# Shaping an antibody against a DUF2188 protein

The target is a DUF2188 domain-containing protein from Flavobacterium noncentrifugens: MEHSIHITKTPQGWAAKCSSKCAVLFASENKNAAVLGAIEAAKRLYGKAIVFIHGIDGRILEERNI

The starting binder is an antibody Fv: VH: QVQLQQSGAEVKKPGESLKISCKGSGYSFTISSIGWVRQMPGKGLEWMGIIDSDDSETRYSPSFQGQVTISADKSISTAYMQWSSLKASDTAMYYCARILYGEFDIEYGPTVYGLDIWGQGTMVTVSS VL: DIQMTQSPSTLSASVGDRVTITCRASQSVGDDVAWYQQKPGKAPKLLIYQASKLQSGVPSRFSGSESGTEFTLTISSLQPDDFATYYCQQLYNGQITFGQGTKLEIK

Backbone model:
């Protein structure tokens, strides 16, 4: 099963979501912390996932397979 | 009031370095990007590059890649542009401007609201 | 690199005229287009964003529209304050470029 997680900019910092309308899986004011927390949560919940890291303008800046 | 305040006019010689600043006030600096625009005397607007005010992710126009450095210090709500070695052809007005974004949508991305707030401009004159 | 070709370069018009300025994008940019007004010695002012949405505080005589890769700025009844230079800009996918500008002159 392929799961996708999106790291996006929010007014409070950065958040990890599984879709645009799902609950926030992880959030932090610090981008690196949000990315690391999202990876840890995705491993715990799904085992495997693709993590997409977005810029403020919505472009995908980086993909990480976990 | 929401403002971008730029550093003062500069008169320089070719080969000198320069760093100009753009300070935001009246809003949360990290919710935005700061873009930089050059306008040579009597000419139109030229896009130079953009920086995410939070994570400092930076993107340059191809014409300016390697020519300038864009940076930010979010702890003091300030973006910068700097030249390591000015040329006479760098003589221009330089504007900074804020870009705001709407709620992120995975399929469509965020709304991009354009350059809604502009600094007053920094005139840079480079002559022998 | 996405080019925005703006026309005309100069437009002469009288108060009360309806004027139209156009920009053509070299590829699809969706509705990620903005329009700016600039007066001599001043920073540009945002008029329209998202191709057709009026920025707060901008008079309703200004409007924007799109058809494919062609974008227009329309002033329905030109006022003395509207004589300025106008620029289009695309902001698609984090790429930003301006049109060449249109100088709107009285006469």
């Amino acid at each position: 099963m392929e799961h996708s997680i999106h790291i996006t900019k929010t007014p409070q910092g950065w958040a990890a979501k599984c879709s645009s309308k799902c609950a926030v899986l992880f959030a932090s004011e610090n981008k690196n912390a949000a990315v690391l927390g999202a990876i840890e949560a995705a491993k715990r919940l799904y085992g495997k996932a693709i993590v997409f890291i977005h810029g403020i303008d919505g472009r995908i800046l980086e993909e990480r397979n976990i | 009031q929401v403002q971008l305040q730029q550093s003062g006019a500069e008169v320089k010689k070719p080969g000198e370095s320069l760093k100009i600043s753009c300070k935001g006030s009246g809003y949360s600096f990290t919710i935005s990007s700061i873009g930089w625009v050059r306008q040579m005397p009597g000419k139109g607007l030229e896009w130079m590059g953009i920086i995410d005010s939070d994570d400092s992710e930076t993107r340059y126009s191809p014409s300016f890649q390697g020519q300038v450095t864009i940076s930010a210090d979010k702890s003091i709500s300030t973006a910068y542009m700097q030249w390591s070695s000015l040329k006479a052809s760098d003589t221009a007005m330089y504007y900074c401007a804020r870009i705001l974004y709407g709620e992120f949508d995975i399929e469509y991305g965020p709304t991009v609201y354009g350059l809604d707030i502009w600094g007053q401009g920094t005139m840079v004159t480079v002559s022998s | 690199d996405i080019q925005m070709t703006q026309s005309p370069s100069t437009l002469s018009a009288s108060v009360g005229d309806r004027v139209t300025i156009t920009c053509r994008a070299s590829q699809s940019v969706g509705d990620d287009v903005a329009w700016y007004q600039q007066k001599p010695g001043k920073a540009p002012k945002l008029l329209i964003y998202q191709a057709s949405k009026l920025q707060s505080g901008v008079p309703s005589r200004f409007s924007g529209s799109e058809s494919g890769t062609e974008f227009t700025l329309t002033i329905s009844s030109l006022q003395p304050d509207d004589f300025a230079t106008y620029y289009c800009q695309q902001l698609y996918n984090g790429q930003i470029t301006f049109g060449q500008g249109t100088k709107l002159e009285i006469k």

The site consists mostly of strands and loops. It includes the target's basic K9, K31 and R59, acidic D57, and hydrophobic W14 and I56. Binder residues are marked VH or VL and numbered sequentially along each chain; unmarked residues belong to the target. Every structure and outcome here comes from computation, not measurement.

## 1. VH P110N

Q: VH P110, in CDR-H3, rests against D57 and G58. Is asparagine predicted to impair binding?

A: No, predicted binding is left intact, and the start remains the working design. Asparagine only grazes G58. The pose shifts, and new VH I31 contacts may offset a lost salt bridge between VH D54 and K9.

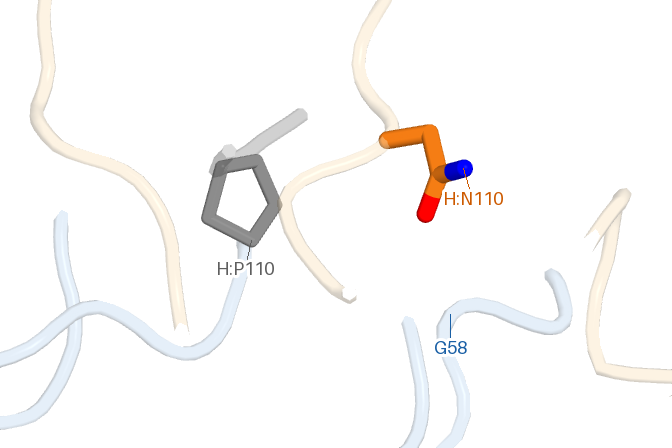
VH P110N near target G58, with the old binder laid onto the new pose, the old side chain gray, the new one orange and target residues blue. Here and below, any dashes link polar atoms that lie close in one sampled model; the text follows the consensus of the predictions, so the two can differ.

## 2. VH D52G/D55S/Y101D

Q: VH D52 touches I56, VH D55 meets W14 and pairs with K31, and VH Y101 lies against I56 and D57. Do the predictions make this design worth synthesizing for tighter binding?

A: Probably not; computed binding looks unchanged, and it is set aside. The first two positions lose most contact, while VH D101, in a shifted pose, touches T10 and P11 and takes over the K9 salt bridge. Gains and losses may cancel.

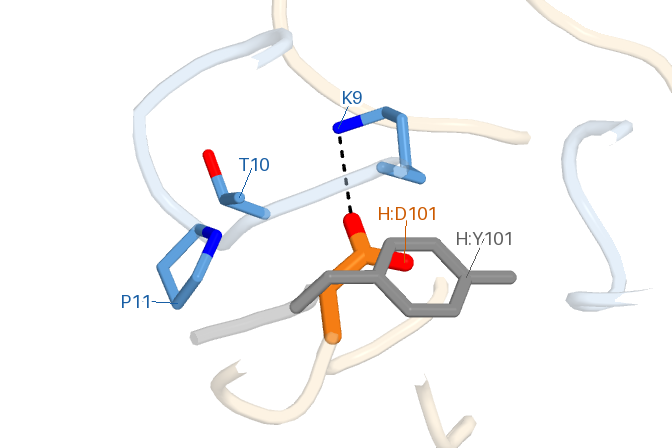
VH Y101D near target K9, T10 and P11, with the old binder laid onto the new pose.

## 3. VH F104Y

Q: VH F104, in CDR-H3, sits against T8, H54 and G58. What is the verdict on tyrosine?

A: Unfavorable: weaker predicted binding. No reliable pose emerges, but the added hydroxyl may be hard to accommodate.

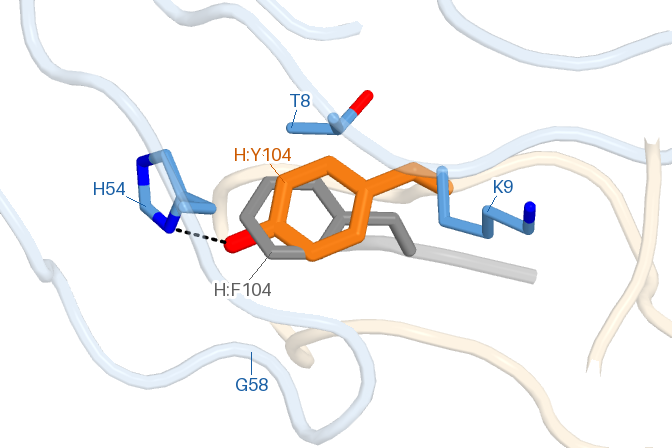
VH F104Y near target T8, K9, H54 and G58.

## 4. VH D54A

Q: VH D54, in CDR-H2, forms a salt bridge with K9 and a hydrogen bond with W14. Does alanine impair modelled binding?

A: Yes, predicted binding is severely impaired. The pose is uncertain, but alanine can form neither interaction, which probably explains the loss.

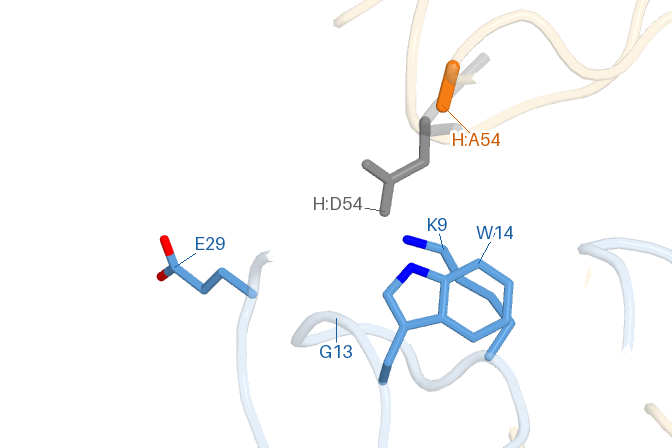
VH D54A near target K9, W14 and E29.

## 5. VH I106F

Q: VH I106, in CDR-H3, contacts H6 and S19. Is the phenylalanine design worth making?

A: Yes, likely worth it: predicted binding improves, and this becomes the working design. The ring keeps both contacts and adds K17 and S20, suggesting that a broader side chain covers this patch better.

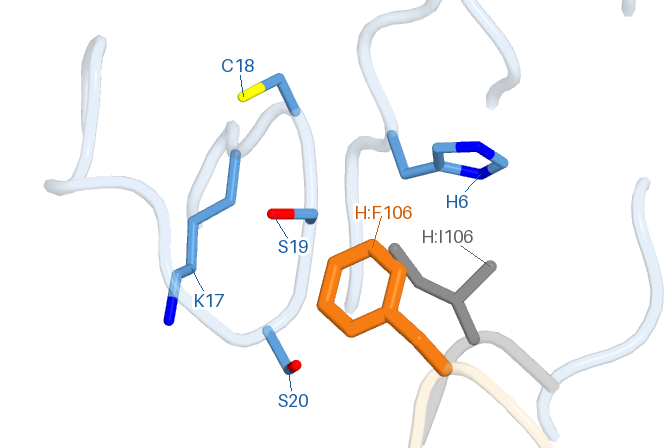
VH I106F near target H6, K17, S19 and S20.

## 6. VH R59V/F106Q/P110F

Q: VH R59 pairs with D57 but sits near the target's own R59. VH F106 covers the H6 patch, and VH P110 meets D57 and G58. What is the verdict on replacing all three?

A: Unfavorable: computed binding weakens. Valine gives up the salt bridge, glutamine loses H6 and K17 despite bonding to the S20 backbone, and VH F110 keeps only G58. Any of these could contribute.

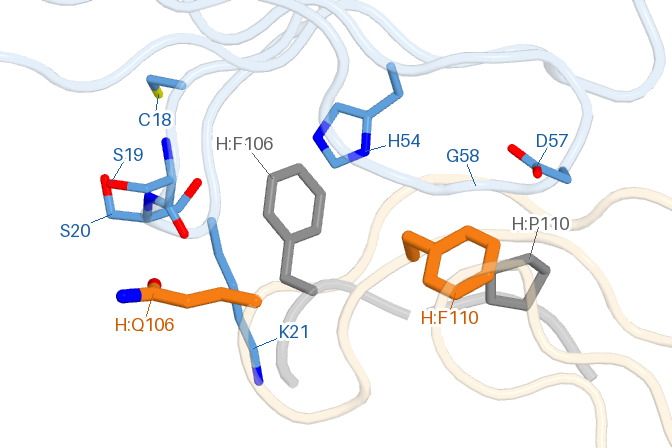
VH F106Q/P110F near target S19, S20, D57 and G58.

## 7. VH I31E/Y101G/P110S

Q: VH I31 brushes K9 and P11, VH Y101 grazes I56, and VH P110 rests on D57 and G58. Are these mutations expected to impair binding?

A: Yes, predicted binding falls sharply, with no dependable pose. Adding glycine and removing proline may loosen CDR-H3, though no single mutation can be blamed.

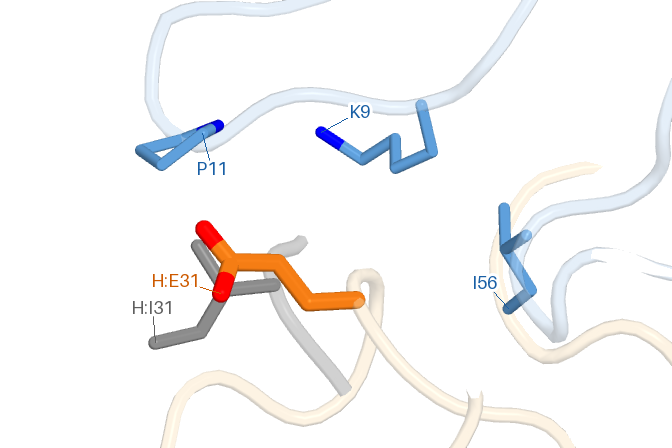
VH I31E near target K9, P11 and I56.

## 8. VH F106H

Q: VH F106 spans H6, K17, S19 and S20. Is a histidine version worth synthesizing?

A: No, it is predicted to bind far worse. Its placement is uncertain, but a smaller, more polar ring may cover this patch poorly.

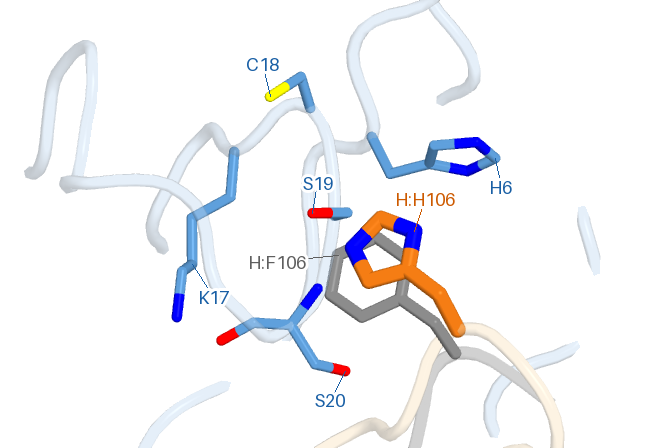
VH F106H near target H6, K17, S19 and S20.

## 9. VH F104L

Q: In the working design, VH F104 leans on T8. What is the verdict on leucine?

A: Strongly unfavorable: much weaker predicted binding and no trustworthy pose. Together with the tyrosine result, this suggests a need for a flat ring without a polar tip.

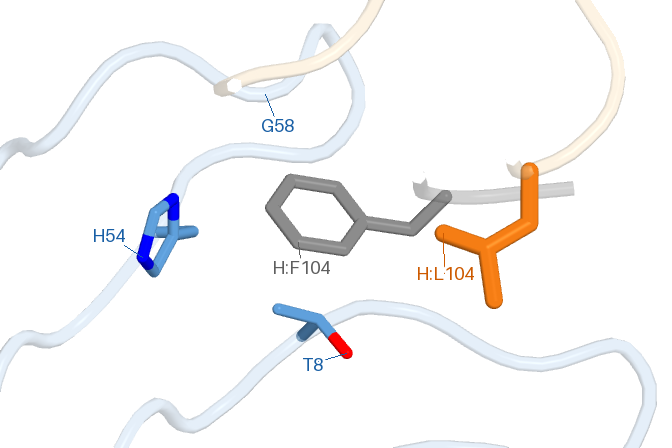
VH F104L laid onto the earlier pose, near target T8, H54 and G58.

## 10. VH D54Y

Q: VH D54 only skims W14 in the current model. Does tyrosine impair predicted binding?

A: Yes, modelled binding is impaired. Tyrosine lies against W14 and K31 and bonds to the K31 backbone, so the contacts do not explain the decline. As with alanine, losing negative charge near the target's lysines may matter.

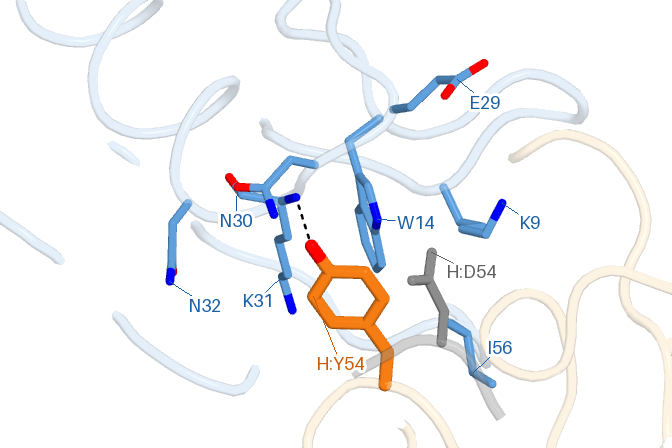
VH D54Y near target K9, W14 and K31.

## 11. VH S28K

Q: VH S28, in CDR-H1, makes no lasting target contact. Is the lysine design worth making?

A: Yes, probably: computed binding improves, and VH S28K joins the working design. Lysine hydrogen-bonds to the P11 backbone, plausibly thanks to its longer reach, and VL N93 regains contact with target R59.

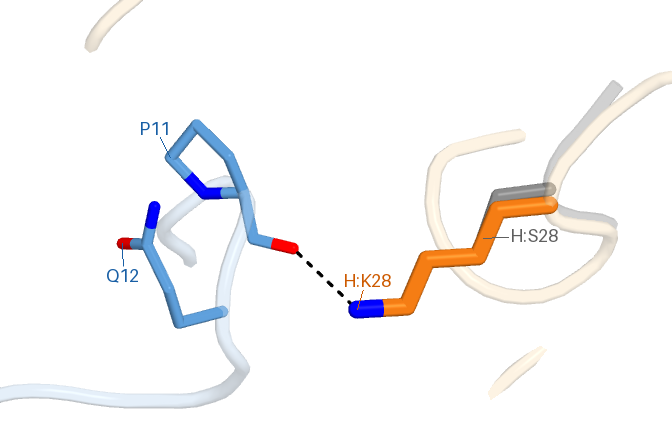
VH S28K near target P11 and Q12.

## 12. VH D54Y/D55K and VL N93Q

Q: VH D54 now engages K9 and W14, VH D55 pairs with K31, and VL N93 touches target R59. What is the verdict on this combination?

A: Unfavorable: far weaker predicted binding, with an unresolved pose. Removing two acids and adding a base near target lysines probably hurts, although the VL mutation may also contribute.

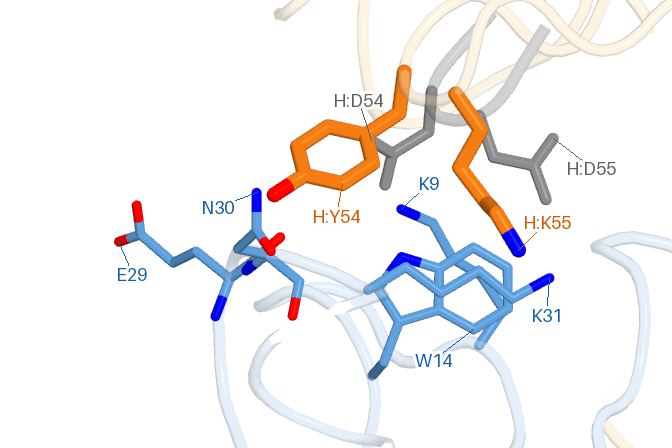
VH D54Y/D55K laid onto the earlier pose, near target K9, W14 and K31.

## 13. VH T111N

Q: VH T111, in CDR-H3, has no persistent target contact. Is asparagine expected to impair binding?

A: Yes, predicted binding drops greatly. Asparagine finds no steady partner either, but the pose moves. VH K28 trades P11 for E29, and VH D54 loses its K9 salt bridge. The effect seems indirect, perhaps through loop shape.

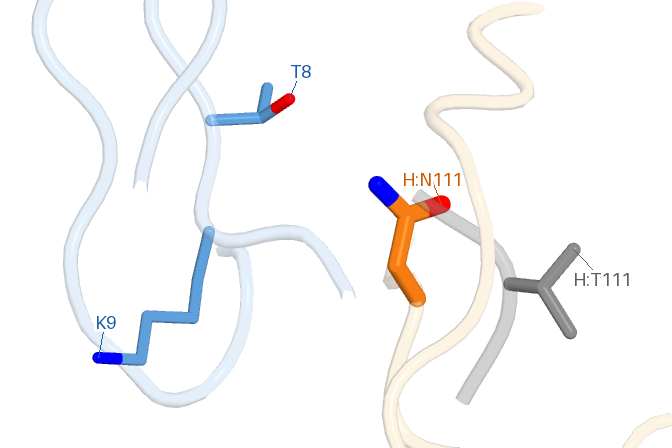
VH T111N near target T8 and K9, with the old binder laid onto the new pose.

## 14. VH S32G/F106Y and VL N93P

Q: VH S32 brushes I56, VH F106 covers the H6 patch, and VL N93 meets target R59. Is this design worth synthesizing?

A: No, computed binding is far worse, and the pose is unreliable. The added hydroxyl or altered backbone flexibility could be responsible; this design cannot separate them.

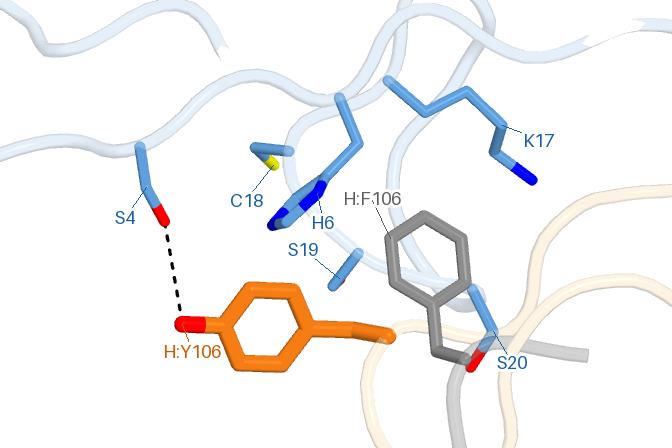
VH F106Y near target H6, K17, S19 and S20.

## 15. VH S33V/P110N/T111N

Q: VH S33, in CDR-H1, grazes I56, VH P110 contacts D57 and G58, and VH T111 has no steady partner. What is the verdict on changing them together?

A: Favorable: stronger predicted binding, so all three enter the working design. Valine nestles against K9 and I56, VH N110 lets go of the target, and VH N111 bonds to the K9 backbone. The pose shifts, with the same trades at VH K28 and VH D54 as in design 13.

Alone, VH P110N is neutral in the starting design and VH T111N is very damaging, so the mutations probably depend on one another. Valine's nonpolar packing may support the shifted pose, but no design isolates it.

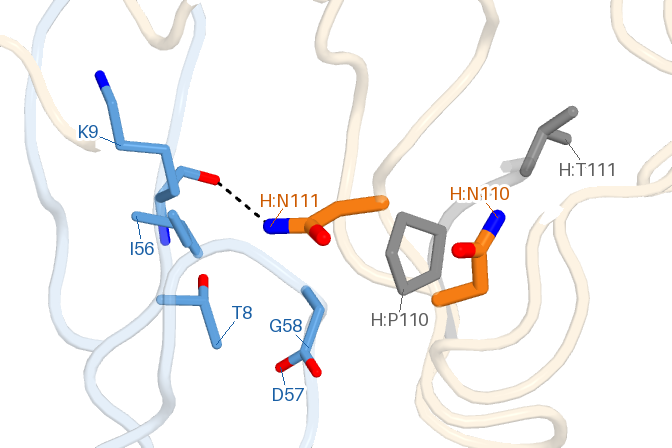
VH P110N/T111N near target K9, I56, D57 and G58.

## 16. VL V29I/D32A/V33L

Q: None of these CDR-L1 residues steadily touches the target. Does mutating them impair predicted binding?

A: No, modelled binding is left intact, and the working design stays. VH V112 gains contact with D57, but the new residues still make none, which likely explains the indifference.

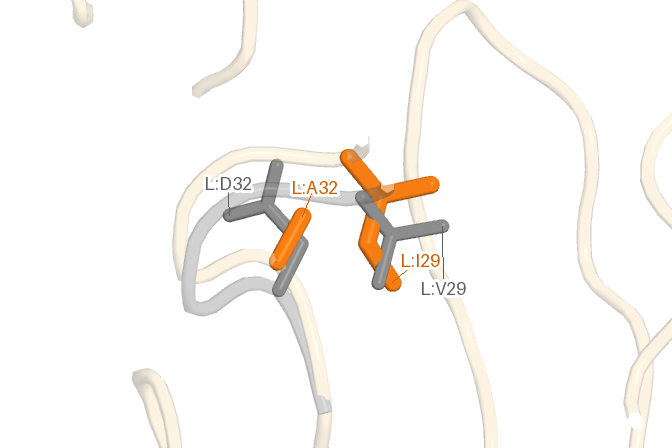
VL V29I/D32A, with no target residue close enough to draw.

## 17. VH S53P/V112I and VL N93T

Q: VH V112 lightly touches I56, while VH S53 and VL N93 currently lack stable target contacts. Is this design worth making?

A: Probably not; predicted binding looks unchanged, and it is not kept. Proline stays out of contact and isoleucine skims I56 and D57. Threonine bonds to the backbone of target D57 and R59, but VH Y101 loses its packing against I56, perhaps cancelling the gain.

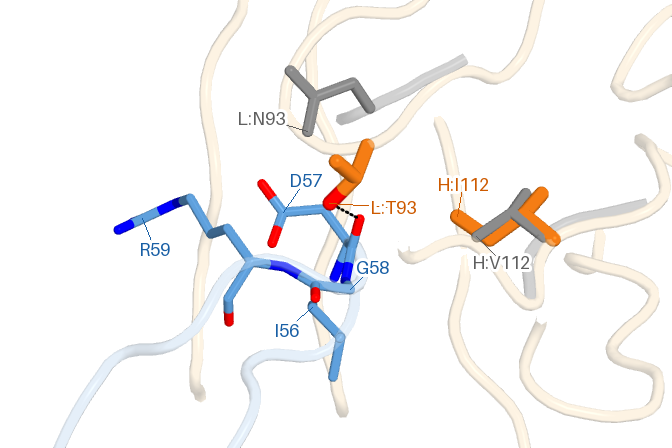
VL N93T and VH V112I near target I56, D57 and R59.

## What this target wants

The best is design 15, which carries VH S28K/S33V/I106F/P110N/T111N and an unchanged VL. It is predicted to bind far better than the start, with a confidently modelled interface.

Its sequence is: VH: QVQLQQSGAEVKKPGESLKISCKGSGYKFTISVIGWVRQMPGKGLEWMGIIDSDDSETRYSPSFQGQVTISADKSISTAYMQWSSLKASDTAMYYCARILYGEFDFEYGNNVYGLDIWGQGTMVTVSS VL: DIQMTQSPSTLSASVGDRVTITCRASQSVGDDVAWYQQKPGKAPKLLIYQASKLQSGVPSRFSGSESGTEFTLTISSLQPDDFATYYCQQLYNGQITFGQGTKLEIK

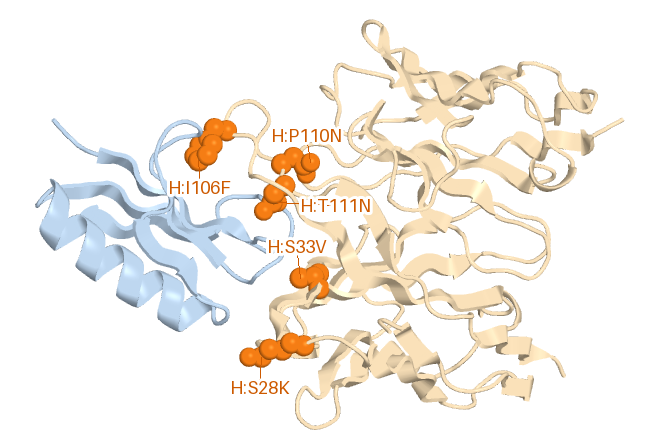
The final complex, with the target pale blue, the binder pale orange and side chains that differ from the start as orange spheres.

The predictions favor two phenylalanines in CDR-H3: VH F104 against T8 and H54, and VH F106 across H6 and C18 to S20. They also favor a long, basic side chain at VH 28, where lysine ends up paired with E29.

Around K9 and I56, the favored model combines packing with backbone hydrogen bonds. VH V33 and VH Y101 touch both residues, while VH I31 and VH N111 bond to K9. VH V33, VH N110 and VH N111 are supported only as a set.

In CDR-H2, the predictions favor keeping aspartate at VH 54, although its replacements come before the final pose, where it bonds to N30. That pose also pairs VH E57 with K31 and VH R59 with D57.

The predictions argue against tyrosine or leucine at VH 104, histidine at VH 106, alanine or tyrosine at VH 54, and VH T111N alone. Extra contacts do not guarantee better predicted binding, and a residue that touches nothing can still matter.